# Swapping residues in a nanobody against a Mop domain-containing protein

The target, a Mop domain-containing protein from an Actinomycetes bacterium: MARLAGANVLSGVAARAPNGLTAVLLDDGPTVFAADVASGRTEVVVYPWDVSLAREAPDDSALNHISDEIVSLTPLGNRARVRLRTLTAEITTTSTERLHLRPGDTVVASFKATQVSLLPGG

The starting nanobody, numbered sequentially along its chain: DVQLVESGGGLVNPGGSLRLSCAASGRITSDYIMGWFRQAPGKEREFVVAILYDGSTADAVSLEGRFTISRDNAKNTVYLQINSLRPEDTAVYYCASKDIYRNVIRGPRGTFDYWGQGTLVTVSS

Predicted starting complex, target first:
């Protein structure tokens, strides 16, 4: 929680999913899986540096994949904040260049269910 | 591949109630998130309510609990009970379903994968 002020905080409703994890249906539409247990109104917390970006959905251990549009990129030294419509990722500026990321592009944001924190919401 | 067919729309007086039905093809109501959306003339489609795997529901806060979703897994059907109807509830109501693993943002407001054709609810003013 050392950097909560910079975290993605997304509101939704949590329920047990068929895969044994918690699924949170976000108010904005996506479903996020978390390893933590919760039910009812919930806040999903995911740090931008735990979010990876790709042009296509990767075949990896991350359960969370959100295909979304880039709204903006903000350089911060050798890192960049890549803001999507639903959440923000923090990646290296080298990665933004290698992937040729520009506003308006569609990318897939990925993160593990174990990287999600759940808080009681209101 | 998934077909959703809404029914039960019509003209109602203010303060009245209406129950909409959504018949789904296949066995998606127990394996998917099911929801209702609505679109008033000249407005963007808005989320109304959804029902999750464990029967818990997520509803739009601005609708003050007047909308209740339920499902009948044996009939592969979801329902929307609308109470205390107001003229601003006039809209086309859509049933939708969402694969929990598929999150594709195609513009503002939503990732639901399959949509019905809608049923019109008109509340007299």
């Amino acid at each position: 929680m050392a950097r909560l002020a910079g975290a993605n905080v997304l509101s939704g409703v949590a329920a047990r999913a068929p895969n044994g994890l918690t699924a949170v249906l976000l108010d904005d539409g996506p479903t996020v899986f978390a390893a933590d247990v919760a039910s009812g109104r919930t806040e999903v917390v995911v740090y931008p540096w735990d979010v990876s970006l790709a042009r296509e959905a990767p075949d990896d251990s991350a359960l969370n994949h959100i295909s979304d549009e880039i709204v903006s990129l903000t350089p911060l030294g050798n890192r960049a904040r890549v803001r999507l419509r639903t959440l923000t990722a923090e990646i290296t500026t080298t990665s933004t260049e290698r992937l040729h990321l520009r506003p308006g592009d569609t990318v897939v944001a990925s993160f593990k269910a174990t990287q999600v924190s759940l808080l009681p919401g209101g | 591949d998934v077909q959703l067919v809404e029914s039960g729309g019509g003209l109602v007086n203010p303060g009245g109630s209406l129950r909409l039905s959504c018949a789904a093809s296949g066995r998606i109501t127990s394996d998917y998130i099911m929801g209702w959306f609505r679109q008033a003339p000249g407005k963007e489609r808005e989320f109304v309510v959804a029902i999750l795997y464990d029967g818990s529901t997520a509803d739009a806060v601005s609708l003050e609990g007047r909308f209740t979703i339920s499902r009948d897994n044996a009939k592969n059907t979801v329902y929307l009970q609308i109470n205390s109807l107001r003229p601003e509830d006039t809209a086309v109501y859509y049933c939708a379903s969402k694969d929990i693993y598929r999150n594709v943002i195609r513009g503002p407001r939503g990732t639901f994968d399959y949509w019905g054709q809608g049923t019109l609810v008109t509340v007299s003013s």

Every structure here is a computed model, and every binding outcome is a prediction rather than a measurement.

## Step 1: tyrosine 53 to tryptophan, lysine 98 to threonine, asparagine 103 to serine

Problem: Are these swaps in the binder's CDR2 (53) and CDR3 (98, 103) loops predicted to weaken binding?

Solution: Yes, binding is predicted to be weaker, so the starting design remains the baseline. The binder shifts, and Trp53 keeps target Ala17 but loses Pro18. Thr98 gives up lysine's packing against target Leu25 and Pro30. Ser103 loses asparagine's hydrogen bonds to the target backbone at Thr31, His65 and Ser67. Any of these losses could contribute.

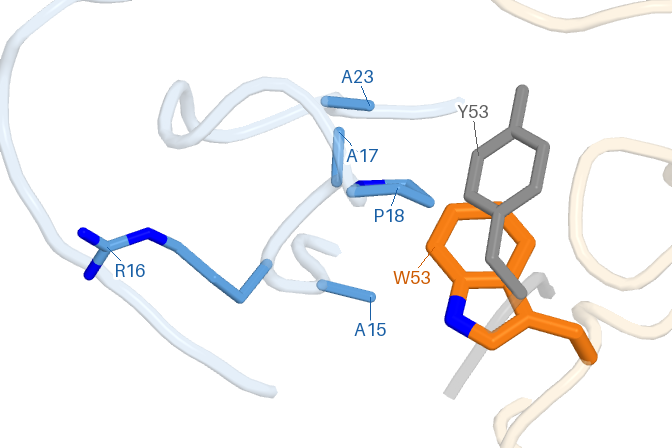
Tyrosine 53 to tryptophan near target Ala17 and Pro18, with the old side chain gray, the new one orange and target residues blue. In every panel, a dashed line is a polar contact in that particular model; only those that persist from model to model count as bonds in the text.

## Step 2: serine 56 to aspartate, alanine 58 to phenylalanine, aspartate 113 to tyrosine

Problem: If the binder carried these swaps in CDR2 (56, 58) and CDR3 (113), would predicted binding strengthen?

Solution: Yes, it is predicted to, and this becomes the baseline. Ala58 reached only target Val13; in a shifted pose, Phe58 also covers Ala14, Ala15, Ala23 and Leu25. Asp56 replaces a glancing contact with a hydrogen bond to the target's Arg16 backbone. Position 113 makes no lasting contact either way. Burying that greasy patch plausibly helps, though no swap is isolated.

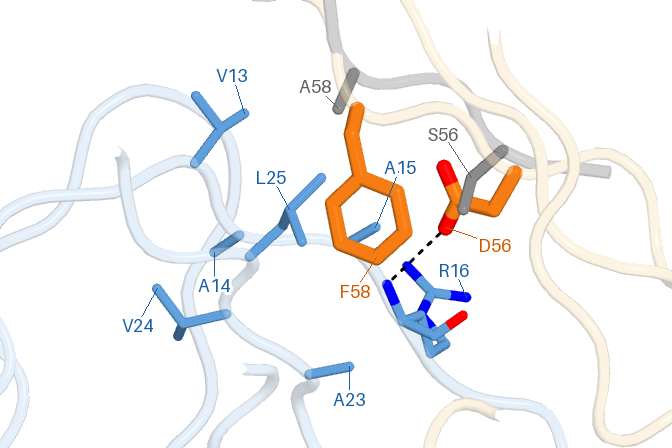
Alanine 58 to phenylalanine and serine 56 to aspartate near target Val13, Arg16 and Leu25, with the old binder overlaid on the new pose.

## Step 3: aspartate 56 to serine, phenylalanine 58 to leucine, valine 104 to threonine

Problem: Would I regret ordering these swaps in CDR2 (56, 58) and CDR3 (104)?

Solution: Probably; predicted binding worsens, and the baseline stands. Leu58 reaches only target Val13 and Leu25, Ser56 loses the bond to target Arg16, and Thr104 leaves target Ser67. As the binder shifts, its Tyr101 also loses target Asn19 and Phe33. Leucine may cover too little of the patch.

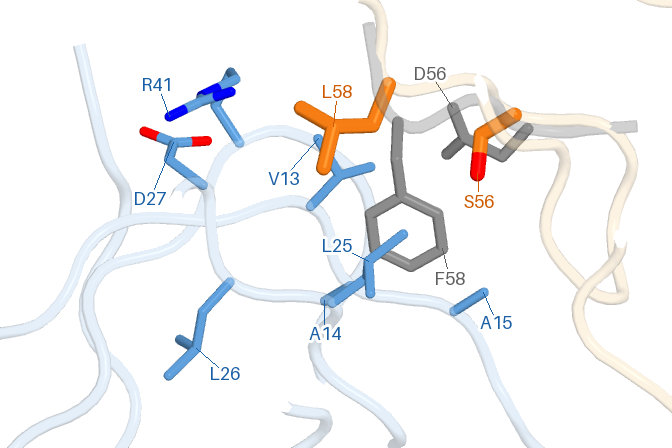
Phenylalanine 58 to leucine and aspartate 56 to serine near target Val13, Ala15 and Leu25, with the old binder overlaid on the new pose.

## Step 4: aspartate 54 to asparagine

Problem: Is this CDR2 variant expected to bind less well than the baseline?

Solution: No; better binding is expected, and Asn54 is carried forward. Asp54 only grazed target Arg16 and Pro18, whereas Asn54 hydrogen-bonds to the Arg16 backbone and rests against Pro18. The neutral amide can donate a hydrogen bond and is easier to bury than a carboxylate, which may explain the gain.

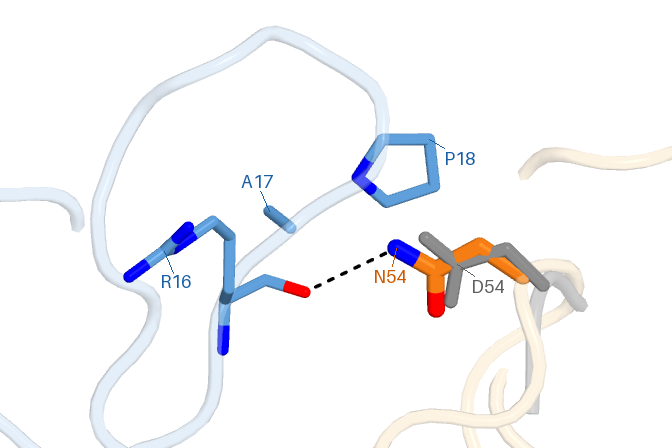
Aspartate 54 to asparagine beside target Arg16 and Pro18.

## Step 5: tyrosine 101 to asparagine, glycine 110 to serine, phenylalanine 112 to proline

Problem: With these CDR3 swaps, would modelled binding get stronger?

Solution: No, it is predicted to weaken greatly, so the baseline stays. The variant has no reliable placement on the target. Tyr101 had bonded to target Asn19 and leaned on Phe33, Phe112 had met target Leu25, and Gly110 made little contact. Losing both rings and stiffening the loop are possible causes.

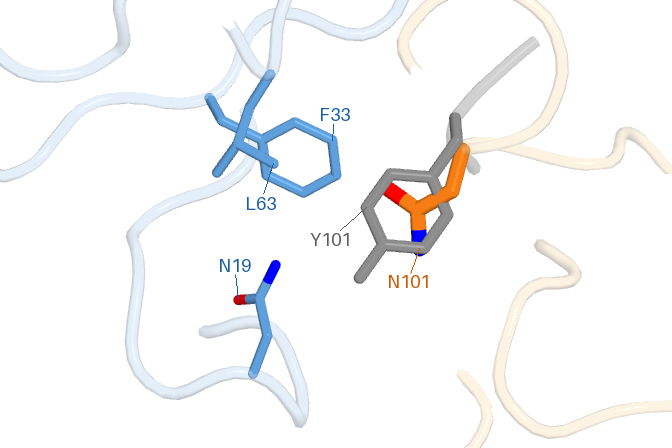
Tyrosine 101 to asparagine near target Asn19 and Phe33, with the variant overlaid on the earlier pose.

## Step 6: isoleucine 33 to phenylalanine, phenylalanine 58 to tyrosine, asparagine 103 to isoleucine

Problem: Are these swaps, one in each CDR, an order I'd regret?

Solution: Probably; predicted binding is far worse, and they are dropped. No convincing complex emerges. Ile33 had only brushed target Thr31. Tyr58 would bring a hydroxyl to the greasy patch, and Ile103 lacks asparagine's hydrogen-bonding amide. This step cannot separate their effects.

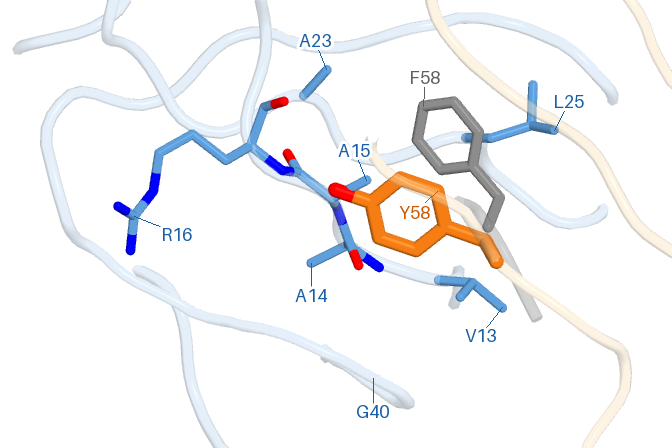
Phenylalanine 58 to tyrosine near target Val13, Ala23 and Leu25, with the variant overlaid on the earlier pose.

## Step 7: aspartate 56 to glycine, phenylalanine 58 to methionine

Problem: Would one anticipate poorer predicted binding from this CDR2 pair?

Solution: No, comparable binding is predicted, and the baseline is kept. Met58 still covers target Val13, Ala15, Ala23 and Leu25, suggesting that hydrophobic reach matters more than a ring. Gly56 loses the bond to target Arg16, which may be dispensable with the binder's Asn54 present.

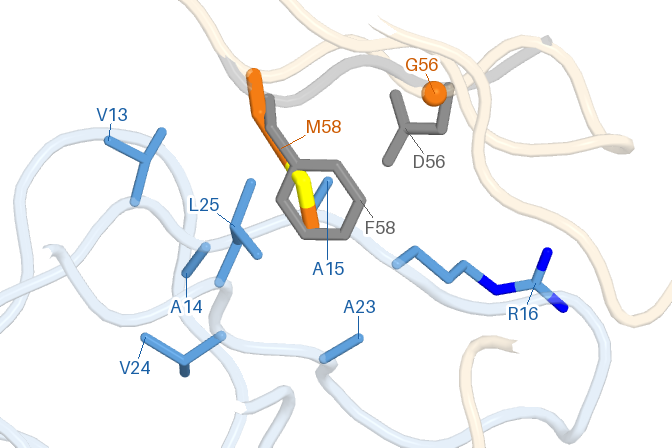
Phenylalanine 58 to methionine and aspartate 56 to glycine near target Val13, Arg16 and Leu25.

## Step 8: leucine 52 to tyrosine, asparagine 54 to aspartate

Problem: If CDR2 carried these swaps, would the binder be expected to hold more tightly?

Solution: No, its predicted hold is much weaker, and the baseline stands. The model cannot place it with confidence. Asp54 undoes step 4, removing the amide that bonded to target Arg16. Leu52 lay lightly along target Ala15 to Pro18, where a bulky tyrosine might crowd the loop.

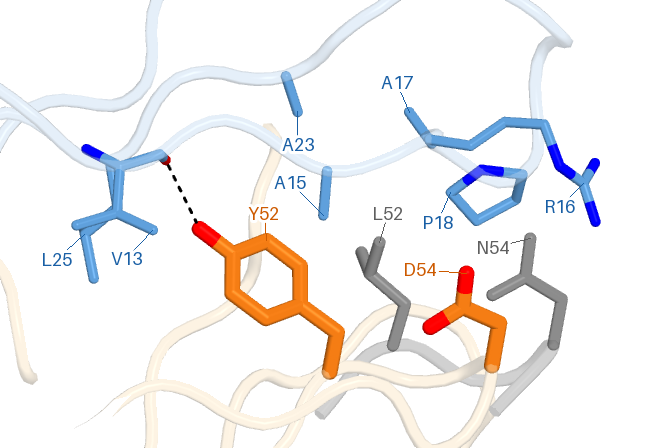
Leucine 52 to tyrosine and asparagine 54 to aspartate near target Ala15, Arg16 and Pro18.

## Step 9: threonine 57 to tryptophan, threonine 111 to leucine, phenylalanine 112 to tyrosine

Problem: Would I be sorry to order these swaps in CDR2 (57) and CDR3 (111, 112)?

Solution: Probably; computed binding falls sharply, so none is kept. The pose becomes uncertain. Leu111 lacks the hydroxyl with which threonine could bond to the target's Gly29 backbone. Trp57 adds bulk where threonine skimmed target Ala14 and Ala15, and Tyr112 alters a ring that met target Leu25. The cause is unresolved.

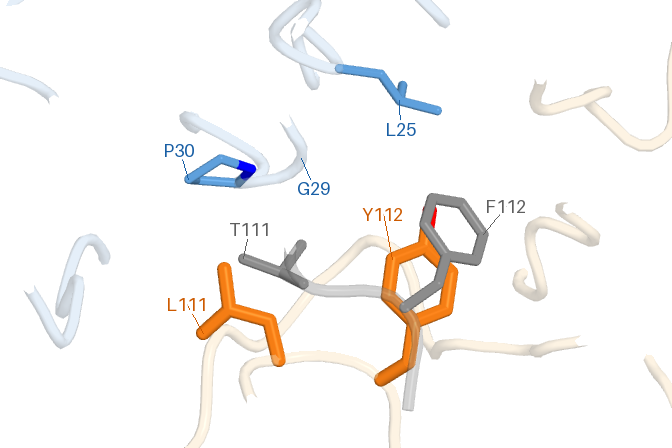
Threonine 111 to leucine and phenylalanine 112 to tyrosine near target Leu25, Gly29 and Pro30.

## Step 10: threonine 29 to serine, phenylalanine 112 to tyrosine

Problem: Are these swaps in CDR1 (29) and CDR3 (112) expected to weaken binding?

Solution: No; stronger binding is expected, making this the baseline. The ring at 112 leaves target Leu25 for Gly29, Pro30 and Ile66, and hydrogen-bonds to the Ser67 backbone, presumably through its new hydroxyl. Binder position 29 has no stable contact before or after, so tyrosine is the likelier contributor. Step 9's loss therefore probably involved its other swaps.

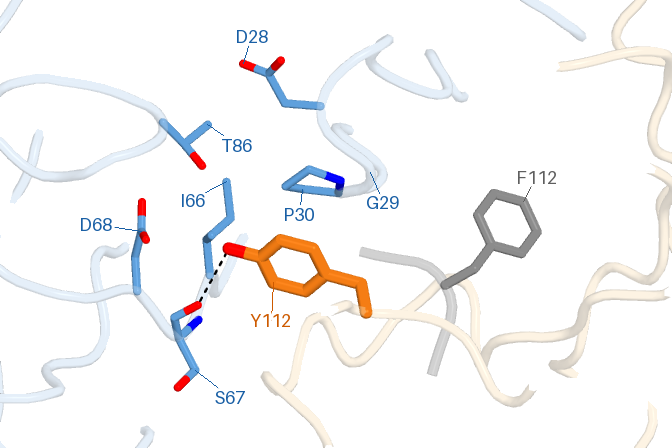
Phenylalanine 112 to tyrosine near target Pro30, Ile66 and Ser67, with the old binder overlaid on the new pose.

## Step 11: lysine 98 to glutamine

Problem: Would this CDR3 swap tighten computed binding?

Solution: No, binding is predicted to weaken greatly, and Lys98 stays. In the baseline it hydrogen-bonds to target Thr31; with glutamine, no dependable pose is found. Lysine's length or positive charge may be needed here.

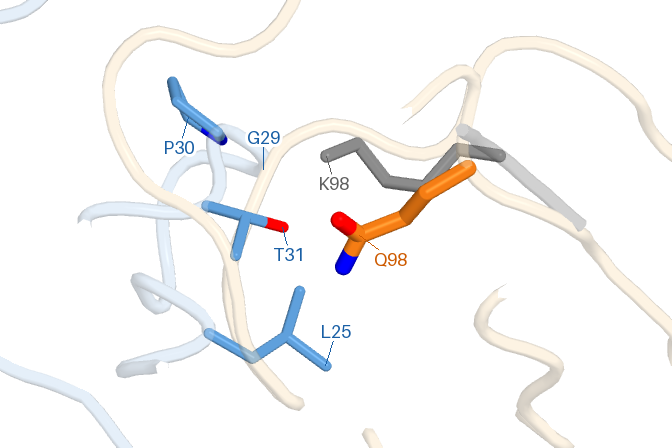
Lysine 98 to glutamine near target Pro30 and Thr31, with the variant overlaid on the earlier pose.

## Step 12: aspartate 56 to tyrosine, glycine 110 to glutamate, tyrosine 112 to arginine

Problem: Would I regret these swaps in CDR2 (56) and CDR3 (110, 112)?

Solution: Probably; modelled binding is far worse, and the baseline holds. Arg112 loses all of tyrosine's contacts, and Glu110 forms no lasting pair with target Arg85, which glycine brushed. Tyr56 rests on target Arg16 without aspartate's bond, while the binder's Asn54 and Tyr101 lose their hydrogen bonds too. The damage appears spread across both loops.

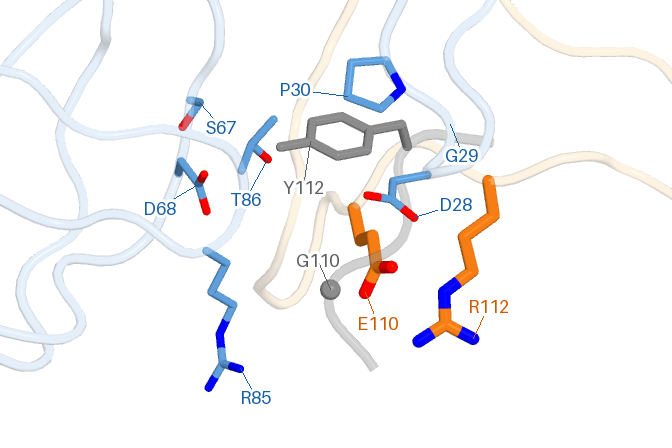
Tyrosine 112 to arginine and glycine 110 to glutamate near target Pro30, Ser67 and Arg85.

## Step 13: lysine 98 to phenylalanine, tyrosine 112 to histidine, tyrosine 113 to arginine

Problem: Is this CDR3 variant predicted to bind less well?

Solution: Yes, its predicted binding is much weaker, so it is set aside. Its placement is unreliable. Phe98 cannot supply lysine's bond to target Thr31, and His112 may be too short to reach target Ser67. Tyr113 had only skimmed target Leu25 and Gly29, so its contacts explain little.

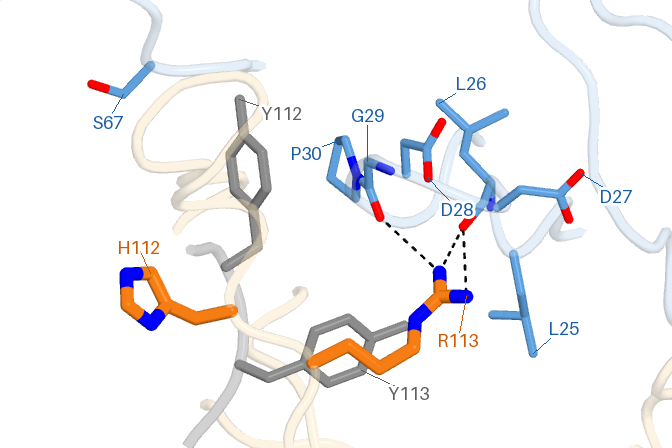
Tyrosine 112 to histidine and tyrosine 113 to arginine near target Leu25, Pro30 and Ser67.

## Step 14: asparagine 103 to histidine, glycine 110 to leucine

Problem: If CDR3 carried this pair, would modelled binding improve?

Solution: No, predicted binding drops steeply, and the baseline remains. His103 keeps most of asparagine's contacts but loses the bond to the target's His65 backbone, while Leu110 gains packing against target Arg85. The binder's Asn54 and Asp56 both lose their bonds to target Arg16. The local changes alone do not readily explain so large a drop.

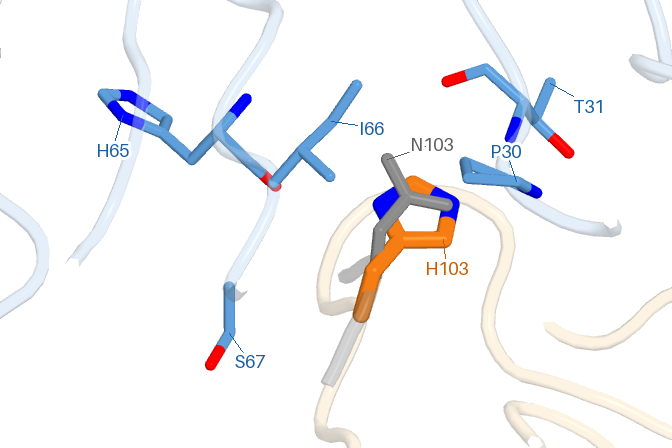
Asparagine 103 to histidine near target Thr31, His65 and Ser67.

## Step 15: asparagine 103 to tyrosine

Problem: Is this CDR3 swap something I'd regret ordering?

Solution: Probably; binding is predicted to be far worse, so Asn103 stays. No trustworthy pose remains. Asparagine nestles against target Pro30 and Ile66 while bonding to the backbone at Thr31 and His65, a geometry that a long aromatic side chain seems unable to reproduce.

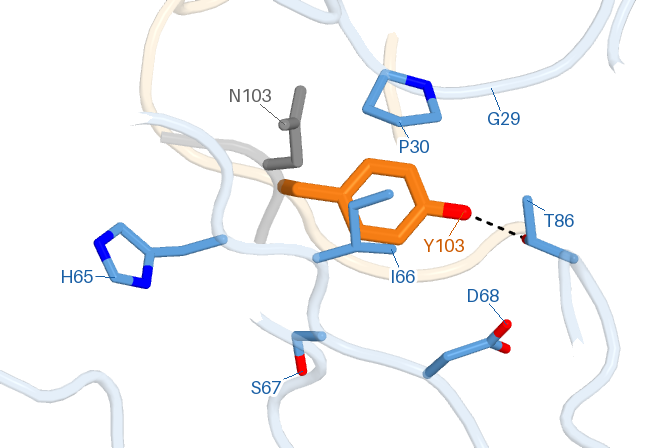
Asparagine 103 to tyrosine near target Pro30, His65 and Ile66.

## Step 16: asparagine 103 to isoleucine

Problem: Is binding expected to be weaker with isoleucine at this CDR3 position?

Solution: Yes, binding is expected to be far weaker, and the baseline is unchanged. The model again finds no settled complex. Isoleucine is near asparagine's size, but its side chain cannot hydrogen-bond to target Thr31 or His65, suggesting that compactness alone is insufficient. This swap could by itself account for step 6.

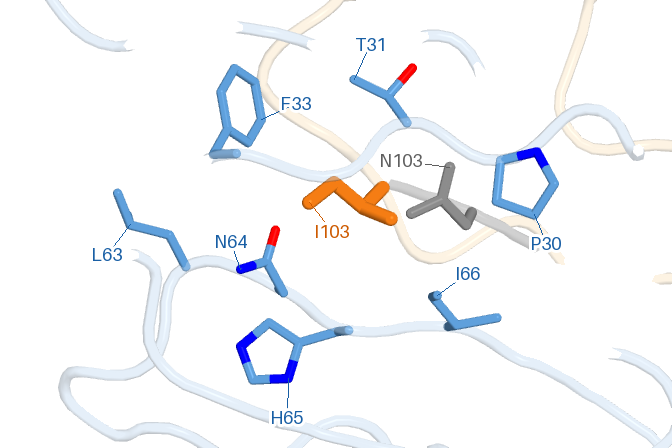
Asparagine 103 to isoleucine near target Thr31, His65 and Ile66.

## What this target wants from a binder

The best design, from step 10, also carries the swaps from steps 2 and 4: DVQLVESGGGLVNPGGSLRLSCAASGRISSDYIMGWFRQAPGKEREFVVAILYNGDTFDAVSLEGRFTISRDNAKNTVYLQINSLRPEDTAVYYCASKDIYRNVIRGPRGTYYYWGQGTLVTVSS

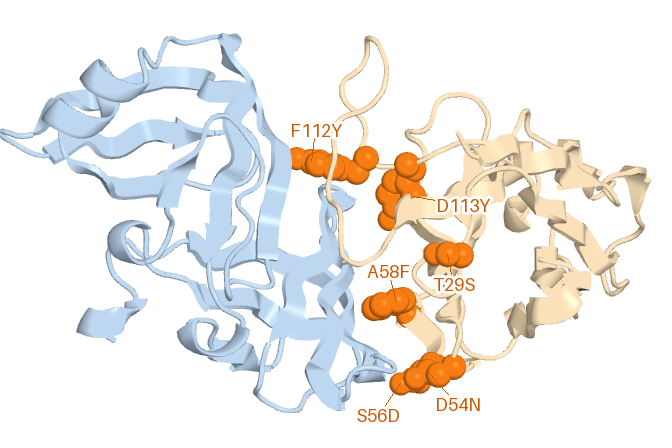
The whole final complex, with the target pale blue, the binder pale orange and side chains that differ from the start as orange spheres.

This design has a confidently modelled interface and is predicted to bind far better than the starting nanobody.

In CDR2, the predictions favor a large hydrophobic side chain at 58, phenylalanine or perhaps methionine, over the target's Val13, Ala15, Ala23 and Leu25. The binder's Ile33 and framework Phe47 also meet that leucine. Asparagine is preferred to aspartate at 54 for the target's Arg16 backbone, while Asp56 looks more replaceable.

In CDR3, they favor Asn103 for the target backbone at Thr31, His65 and Ser67, Lys98 for target Thr31, and Tyr112 for target Pro30, Ile66 and Ser67. The binder's Tyr101 links target Asn19 and Phe33, though it was never swapped alone.

Above all, the predictions argue against replacing the binder's Asn103 or Lys98. Added bulk at 52, 57 or 110, leucine at 111, and proline, arginine or histidine at 112 also deserve caution, although each appeared only alongside other swaps.